# Designing a minibinder against an IS200 transposase

The target is the IS200 transposase from Clostridia, or possibly one domain of it.

Target sequence: MPRIPRLKKGEYCTYHVIQRGNERKNIFLDDRDKQRFLDTLASIKDRFNCKFYAYCLMNNHVHLVVDTNGSDISQIMKSLNVSYVMYFNRKYERCGHLFQDRFKSEVIDNDQYLLEVTRYIHLNPVQANMVKDAAHYPWSSYAVYTGGEDQLQNLVDTSLVLKYFSDHYAKACRKYIEYVQRGTEAENDGEQRPAILDFPDAEDEAIREPASNLGPMSLIEAIADEYSLQVSDLTSKRTPHTAARNDAIKQIKRRCNLGLRDIGTLFGGLSESAVSKILKG

Starting binder, 90 residues: MARRERIDAEAVHERLRERFPGEDEELVDDFLDLFYIAADLGDPEDFLAGLESGAPELAGGNPARKEIVREAIRLYREALDEVRRRNRRR

Structure prediction before any mutation:
Amino acid sequence: MPRIPRLKKGEYCTYHVIQRGNERKNIFLDDRDKQRFLDTLASIKDRFNCKFYAYCLMNNHVHLVVDTNGSDISQIMKSLNVSYVMYFNRKYERCGHLFQDRFKSEVIDNDQYLLEVTRYIHLNPVQANMVKDAAHYPWSSYAVYTGGEDQLQNLVDTSLVLKYFSDHYAKACRKYIEYVQRGTEAENDGEQRPAILDFPDAEDEAIREPASNLGPMSLIEAIADEYSLQVSDLTSKRTPHTAARNDAIKQIKRRCNLGLRDIGTLFGGLSESAVSKILKG
Amino acid sequence: MARRERIDAEAVHERLRERFPGEDEELVDDFLDLFYIAADLGDPEDFLAGLESGAPELAGGNPARKEIVREAIRLYREALDEVRRRNRRR
């Protein structure tokens, strides 16, 4: 009998997640621990029908890029953490929390930012002086992006990032290698870093939208109610309520994973260009 | 190669929910995800041992939650024993 997918109770959103060991302690003590974490990620992907765009397993923290695909990020992370902690505590005969109580997360709401976060994650072992070249760190998704084998079959979905570089896979991989290498060079004009590195520590509520199993129109209705507006006030092409409409578009993009054309249709026939401008602002 | 039967996480969860109707639905529903992951990883004894050692943390000092965790362990072990009996008869 085929497995029944988990009912979707969350939102469509892509997150950069950082989960750190309590008191910055190591969460991986040997390579088998890292492999167990990856095996757990594969089970999480199947259970929640989510997508992982990138990962890096450092010794005392992990970086993940997770497309929730309608699942609740807090439930994904809870199940992942509890499952791994039970393994870790049993293997090393300890009890209690392994991870800090709150994971850090930031919404990735545009493709350019996704590229920047993905490069940052793959360069983390280089920046930590663990390896000189991202290609030499075995516990990240870099190899999958560069034409190597995915050791956990289909764990990482590279297509969204790679198609930015080329429609041809081999060419896209070569361009991604160049992109990552440029991130290590002085031509980045000193020590400027992407804003994503300044994740908020408290009040993660803007990143953790309420869980919803509602369709796009039902979500628009809920948003309109929040603003004390009618649905038509948000979905009219020439609405005077542009701030509320723009916020609704951003929420729909995060929570429903619709393309720009489909979003434009929902909001009175806005062009893809208009929607794209709104999502950037 | 022949596929062996695995624990049916949804069946175990349904039994847990029936035992604690309307009680701590969040914890009971969390167990569905945990049972699924445990069945998928294919190491049920390790999962049970981890759940036993982690039970105080899951319960958070709450006696009602402790009872739910204890019953989850019992039901999963029963399901494991049944699956093992069926696999031996093949």

The target site comprises two helical stretches, Arg36 to Phe48 and Gln75 to Arg90, and the loop from Glu93 to His97. The binder faces it with its second and third helices. All structures and outcomes here come from computational predictions of the interface, not measurements.

Each trial makes swaps in the parent sequence, the best design so far. Swapped residues belong to the binder, and their partners to the target.

## Trial 1: D29Y, D30W, L34S

Problem: On the second helix, Asp30 forms a salt bridge with target Lys78, Leu34 rests on Val82, and Asp29 has no steady partner. What do D29Y, D30W and L34S do?

Solution: They are predicted to be severely damaging, and the parent stays. No reliable pose emerges. Losing both a charge pair and a hydrophobic contact is a plausible cause.

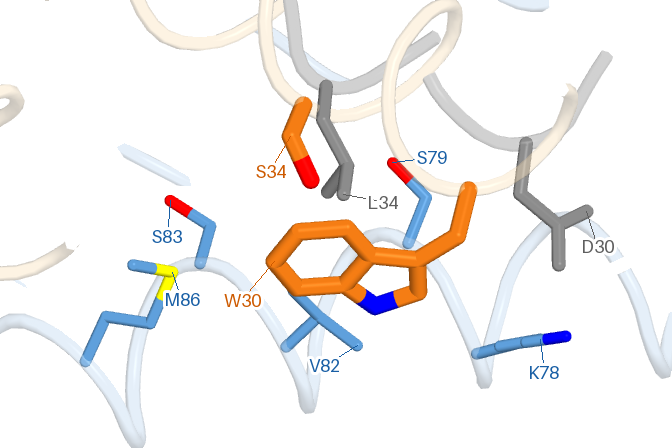
D30W and L34S near target Lys78 and Val82, with old side chains gray, new ones orange and target residues blue. Each close-up shows one of several predicted models, with close polar atoms joined by dashes; the text goes by what most predictions agree on, which may be fewer bonds.

## Trial 2: I37T, L51F

Problem: Ile37, on the second helix, lies against target Ser43, Ile44, Ser79 and Ser83. Leu51, on the third, meets Met86. How do I37T and L51F fare?

Solution: The variant is far less likely to bind, by the model, and is dropped. Its placement is uncertain. Threonine may underfill the space between the target helices, or phenylalanine may crowd Met86.

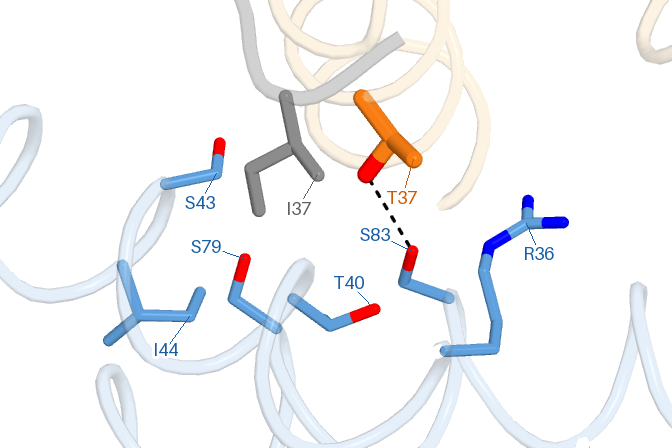
I37T beside target Ser43, Ile44, Ser79 and Ser83.

## Trial 3: E10I, L41Y, L58I

Problem: Leu41, on the second helix, contacts target Arg36 and Asp39. Glu10 only grazes Ile4, and Leu58 grazes Val82. What follows from E10I, L41Y and L58I?

Solution: The set is predicted to be strongly deleterious and is discarded. The model cannot settle on a pose. Tyrosine may be too bulky here, though the other swaps could contribute.

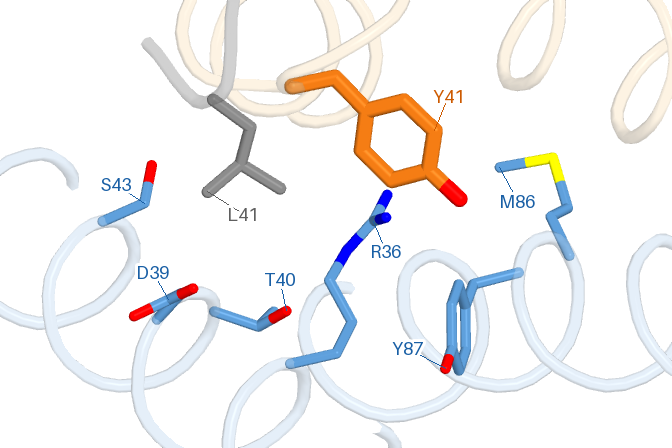
L41Y, laid onto the parent's pose, near target Arg36 and Asp39.

## Trial 4: D33E, E57T

Problem: Asp33, on the second helix, pairs with target Arg6 and Arg47 and touches Phe48. Glu57, on the third, meets Gly96 and hydrogen-bonds to the His97 backbone. What do D33E and E57T do?

Solution: Heavy damage is predicted, so the parent remains. There is no dependable pose. Glutamate keeps the charge but may misplace it, while threonine may fall short of the loop.

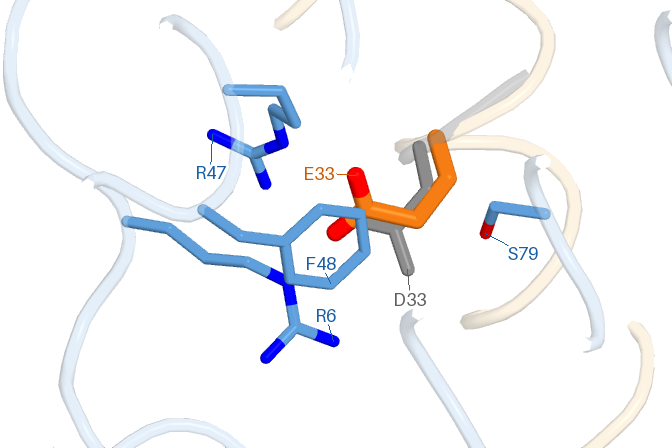
D33E, laid onto the parent's pose, near target Arg6, Arg47 and Phe48.

## Trial 5: Y36A, S53R

Problem: Tyr36, on the second helix, hydrogen-bonds to target Asp46 and leans on Arg47. Ser53, on the third, has no lasting contact. How do Y36A and S53R fare?

Solution: The pair is predicted to be advantageous and is carried forward. Ala36 keeps only the Arg47 contact. Arg53 lies along target Asn89 and Glu93 and hydrogen-bonds to the Arg94 backbone. That added reach may outweigh the lost tyrosine contacts, though neither swap is isolated.

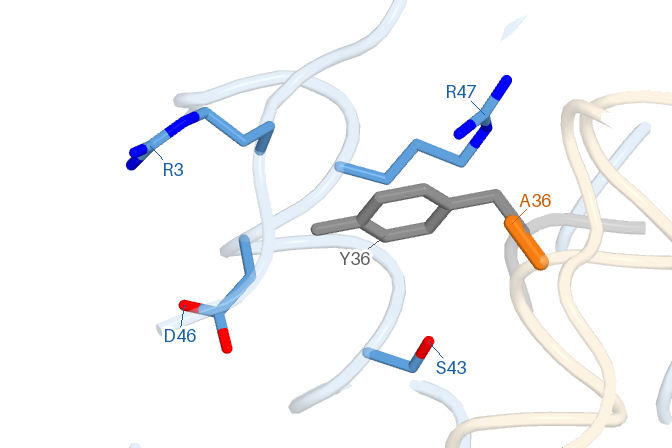
Y36A near target Asp46 and Arg47.

## Trial 6: D33E, A49Y

Problem: Asp33 now pairs with target Arg6 and Arg47 and hydrogen-bonds to Gln75 and Ser79. Ala49, on the third helix, touches Arg90. What comes of D33E with A49Y?

Solution: Binding is much less likely, by the model, and both are dropped. The pose shifts: Glu33 pairs with target Lys78, which binder Glu26 and Asp30 lose, and Tyr49 spreads over Asn89, Arg90 and Glu93. Either larger side chain could be displacing the binder, and new contacts elsewhere apparently cannot compensate.

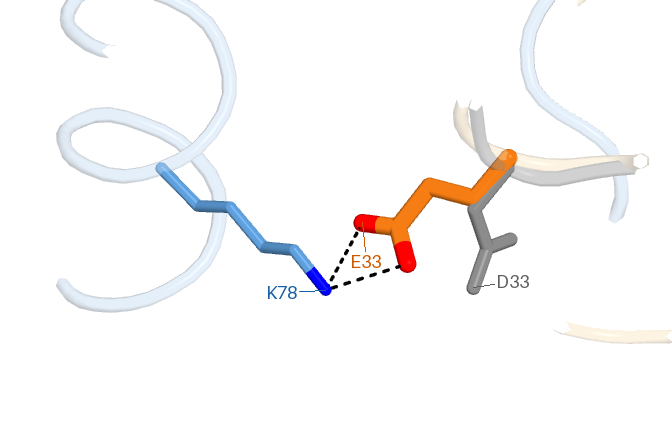
D33E near target Lys78, with the old binder laid onto the new pose.

## Trial 7: G54N

Problem: Gly54, on the third helix, has no steady target contact. What does G54N do?

Solution: This swap is predicted to be beneficial and joins the parent sequence. Asn54 sits against target Met86 and Asn89, hydrogen-bonding to the latter. Its amide probably fills a vacant space while meeting a polar partner.

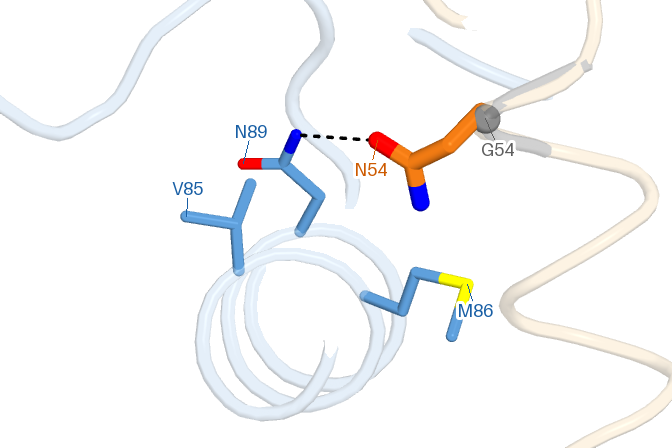
G54N near target Met86 and Asn89, with the old binder laid onto the new pose.

## Trial 8: A9P, D46G

Problem: Asp46, on the binder's third helix, forms salt bridges with target Arg36 and Arg90. Ala9, on the first, has no steady partner. How do A9P and D46G fare?

Solution: The variant is more likely to bind, by the model, and becomes the parent. Pro9 gains no contact, while the Gly46 backbone hydrogen-bonds to target Arg90. Binder Asp43 picks up a salt bridge to Arg90, and Glu57 settles against His97. Removing a side chain may allow a closer fit, though proline could also contribute.

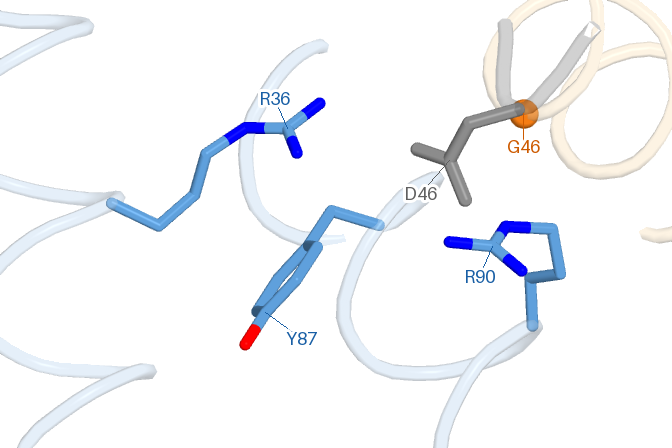
D46G near target Arg36 and Arg90.

## Trial 9: N62S

Problem: Asn62 lies in a binder loop without a steady target partner. What does N62S do?

Solution: The predicted effect is neutral, and the parent is retained. Ser62 also finds no partner, which probably explains why little changes.

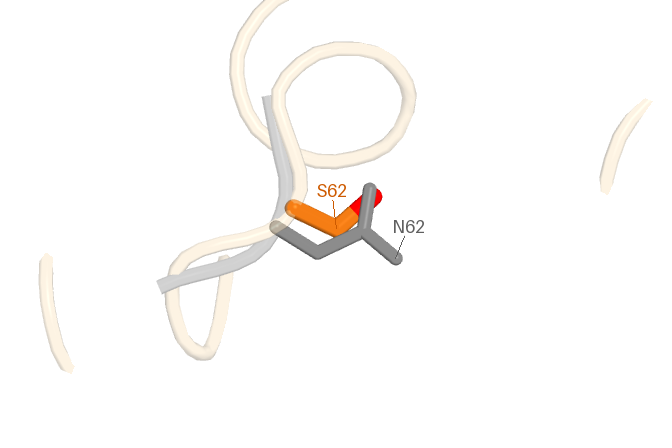
N62S, with no target residue close enough to be drawn.

## Trial 10: D30S, G50D, L58A

Problem: Asp30 pairs with target Arg6 and Lys78 and hydrogen-bonds to Gln75. On the third helix, Gly50 brushes Met86 and Arg90, and Leu58 brushes Val82. What follows from D30S, G50D and L58A?

Solution: They are predicted to be highly deleterious and are set aside. No convincing pose forms. Serine gives up the salt bridges, aspartate may not fit where glycine sat, and alanine could loosen the binder's own packing.

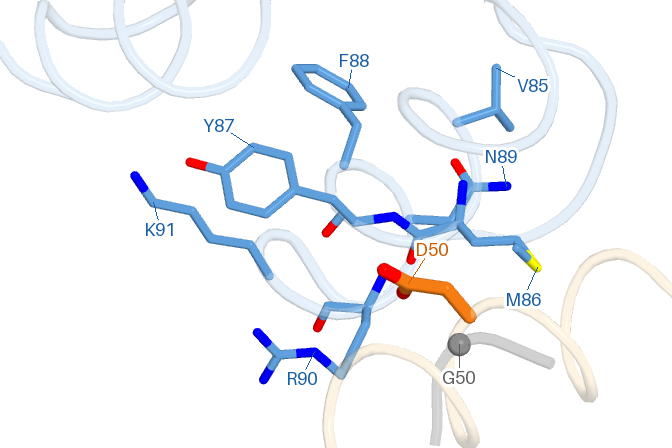
G50D, laid onto the parent's pose, near target Met86 and Arg90.

## Trial 11: E5D, D33K, E57M

Problem: Asp33 engages target Arg6, Arg47, Gln75 and Ser79. Glu57 rests on Gly96 and His97, hydrogen-bonding to the Gly96 backbone. Glu5, in a loop, has no steady partner. What do E5D, D33K and E57M do?

Solution: Together they are predicted to be advantageous, and all are kept. Lys33 lies against target Phe48, Met57 covers Val85, Gly96 and His97, and Asp5 remains unengaged. Binder Asp40 gains a salt bridge to Arg47 and Leu34 reaches Ser83, while Asp30 loses Gln75, Leu32 loses Arg47 and Asp43 loses Arg90. Nonpolar packing may more than repay the lost polar contacts, but no single swap can be credited.

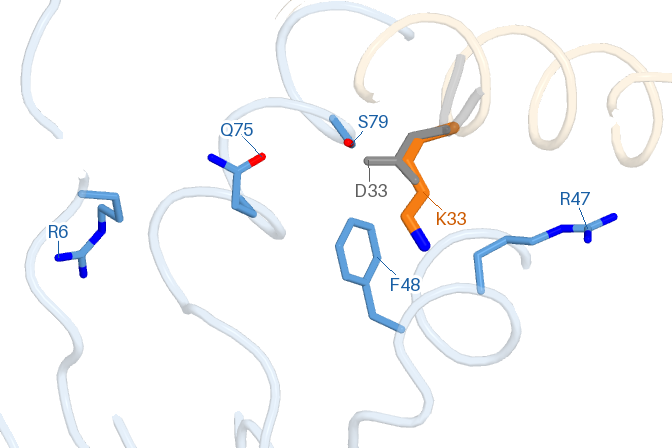
D33K near target Arg6, Arg47 and Phe48.

## Trial 12: E26D, L41I, D43N

Problem: Glu26, on the second helix, pairs with target Lys78. Leu41 contacts Arg36 and Asp39, and Asp43, in a loop, skims Arg36. How do E26D, L41I and D43N fare?

Solution: Though chemically modest, the swaps are predicted to be very damaging and are rejected. The pose becomes unreliable. Isoleucine, branching nearer the backbone, may fit poorly, but the cause is unresolved.

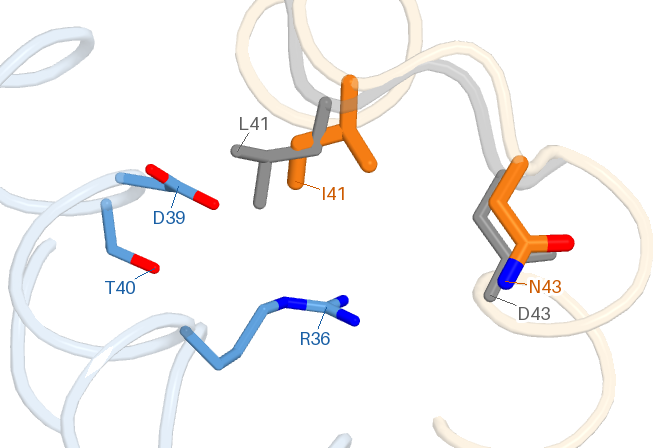
L41I and D43N, laid onto the parent's pose, near target Arg36 and Asp39.

## Trial 13: A36Y

Problem: Ala36 touches target Arg47. What does restoring tyrosine with A36Y do?

Solution: It is predicted to be tolerated, without gain, so alanine stays. Tyr36 also rests on Arg47, without its former hydrogen bond. This indifference suggests that S53R drove the gain in trial 5, although the background has since changed.

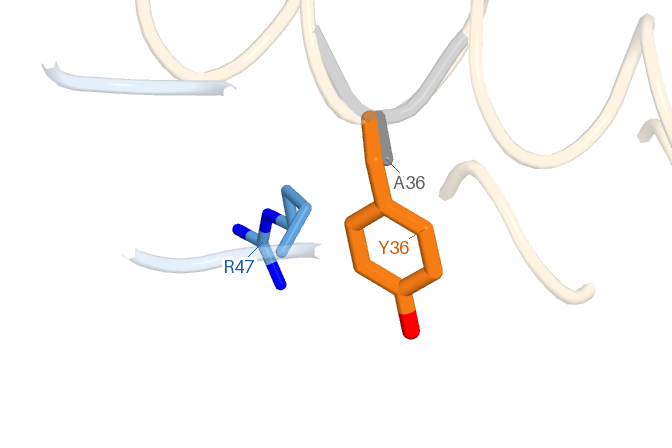
A36Y beside target Arg47, with the old binder laid onto the new pose.

## Trial 14: I37V, F47V, R65N

Problem: Ile37 meets target Ser43 and Ser83, and Phe47, on the third helix, meets Met86. Arg65, on the fourth, has no steady partner. What comes of I37V, F47V and R65N?

Solution: The model makes binding far less likely, and the parent stands. No trustworthy pose results. Shrinking both hydrophobic side chains probably leaves gaps in the interface.

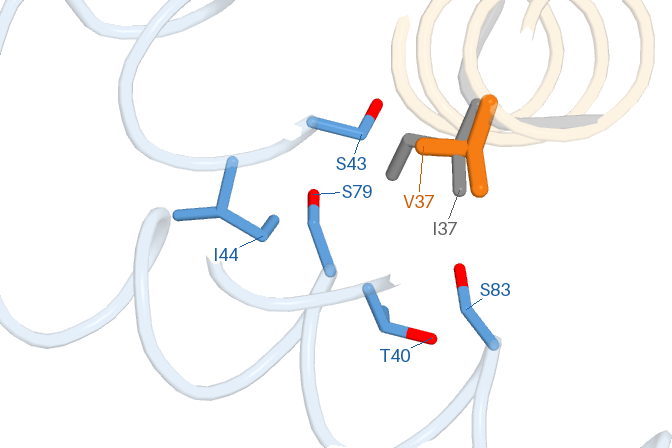
I37V, laid onto the parent's pose, near target Ser43 and Ser83.

## Trial 15: G46V, R65K

Problem: Gly46 lightly touches target Arg90, while Arg65 has no lasting contact. What do G46V and R65K do?

Solution: A strongly deleterious effect is predicted, and neither is kept. Neither new residue steadily contacts the target, so contacts explain little. Branched valine may disturb the backbone where glycine fits.

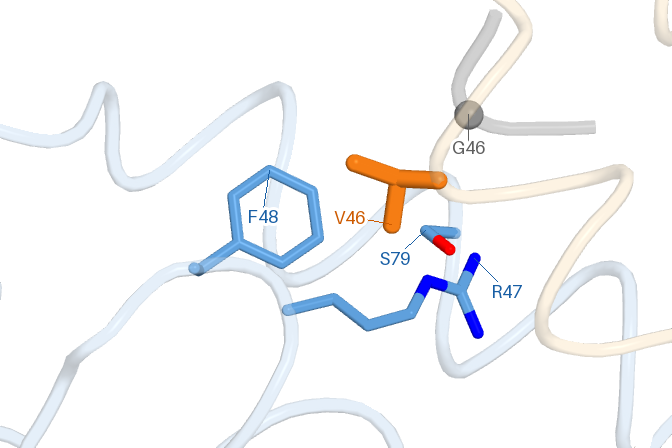
G46V with target Arg47, Phe48 and Ser79, the old binder laid onto the new pose.

## Trial 16: E26R, R53H

Problem: Glu26 pairs with target Lys78, and Arg53 engages Asn89, Glu93 and the Arg94 backbone. How do E26R and R53H fare?

Solution: The pair is predicted to be neutral, leaving the parent in place. Arg26 puts a like charge near target Lys78. His53 lies against Asn89, Arg90 and Glu93 and hydrogen-bonds to the Asn89 and Arg94 backbones, while binder Asn54 gains a bond to the Met86 backbone. These gains may offset the repulsion, or the lost salt bridge may matter little.

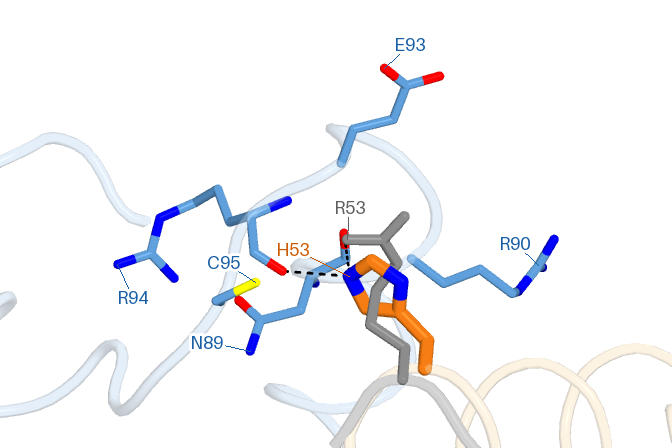
R53H near target Asn89, Arg90, Glu93 and Arg94.

## Trial 17: I37A, L58M

Problem: Ile37 sits against target Ser43 and Ser83, and Leu58 grazes Val82 and Met86. What follows from I37A and L58M?

Solution: Severe damage is predicted, and both are discarded. The binder has no well-defined pose. Alanine probably leaves a cavity between the target helices, though methionine may share the blame.

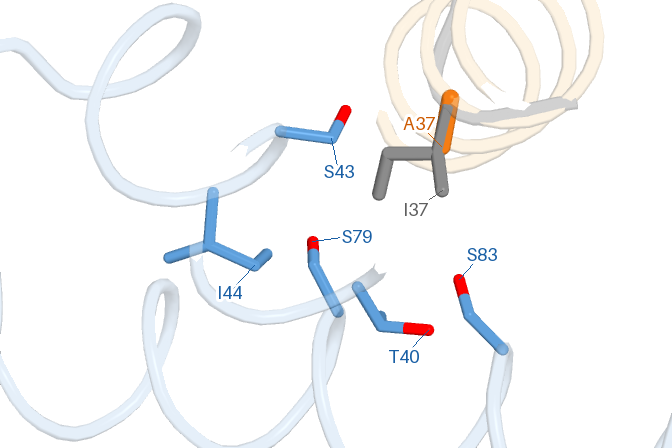
I37A, laid onto the parent's pose, near target Ser43 and Ser83.

## What this target wants from a binder

The best design comes from trial 11 and carries E5D, A9P, D33K, Y36A, D46G, S53R, G54N and E57M. By the model, it is far more likely to bind than the start, and its interface is confidently predicted.

Final sequence: MARRDRIDPEAVHERLRERFPGEDEELVDDFLKLFAIAADLGDPEGFLAGLERNAPMLAGGNPARKEIVREAIRLYREALDEVRRRNRRR

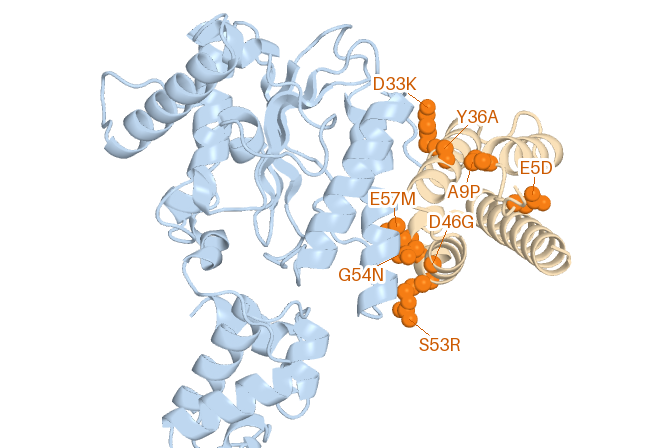
The final complex, with the target pale blue, the binder pale orange and side chains that differ from the start as orange spheres.

The predictions favor a hydrophobic center: binder Leu34, Ile37 and Leu41 across the two target helices, and Phe47 and Leu51 on target Met86. Around it, they favor acidic Asp30 and Asp40 facing target Lys78 and Arg47, with Lys33 against Phe48. On the third helix, they favor glycine at 46, arginine or perhaps histidine at 53 reaching the target loop, asparagine at 54 bonding to Asn89, and methionine at 57 covering Val85, Gly96 and His97. Binder positions 36 and 62 appear permissive.

The predictions disfavor shrinking Ile37, replacing Leu41 or Asp30, glutamate at 33 and valine at 46. Each of these comes with other swaps, so the individual warnings remain inferences.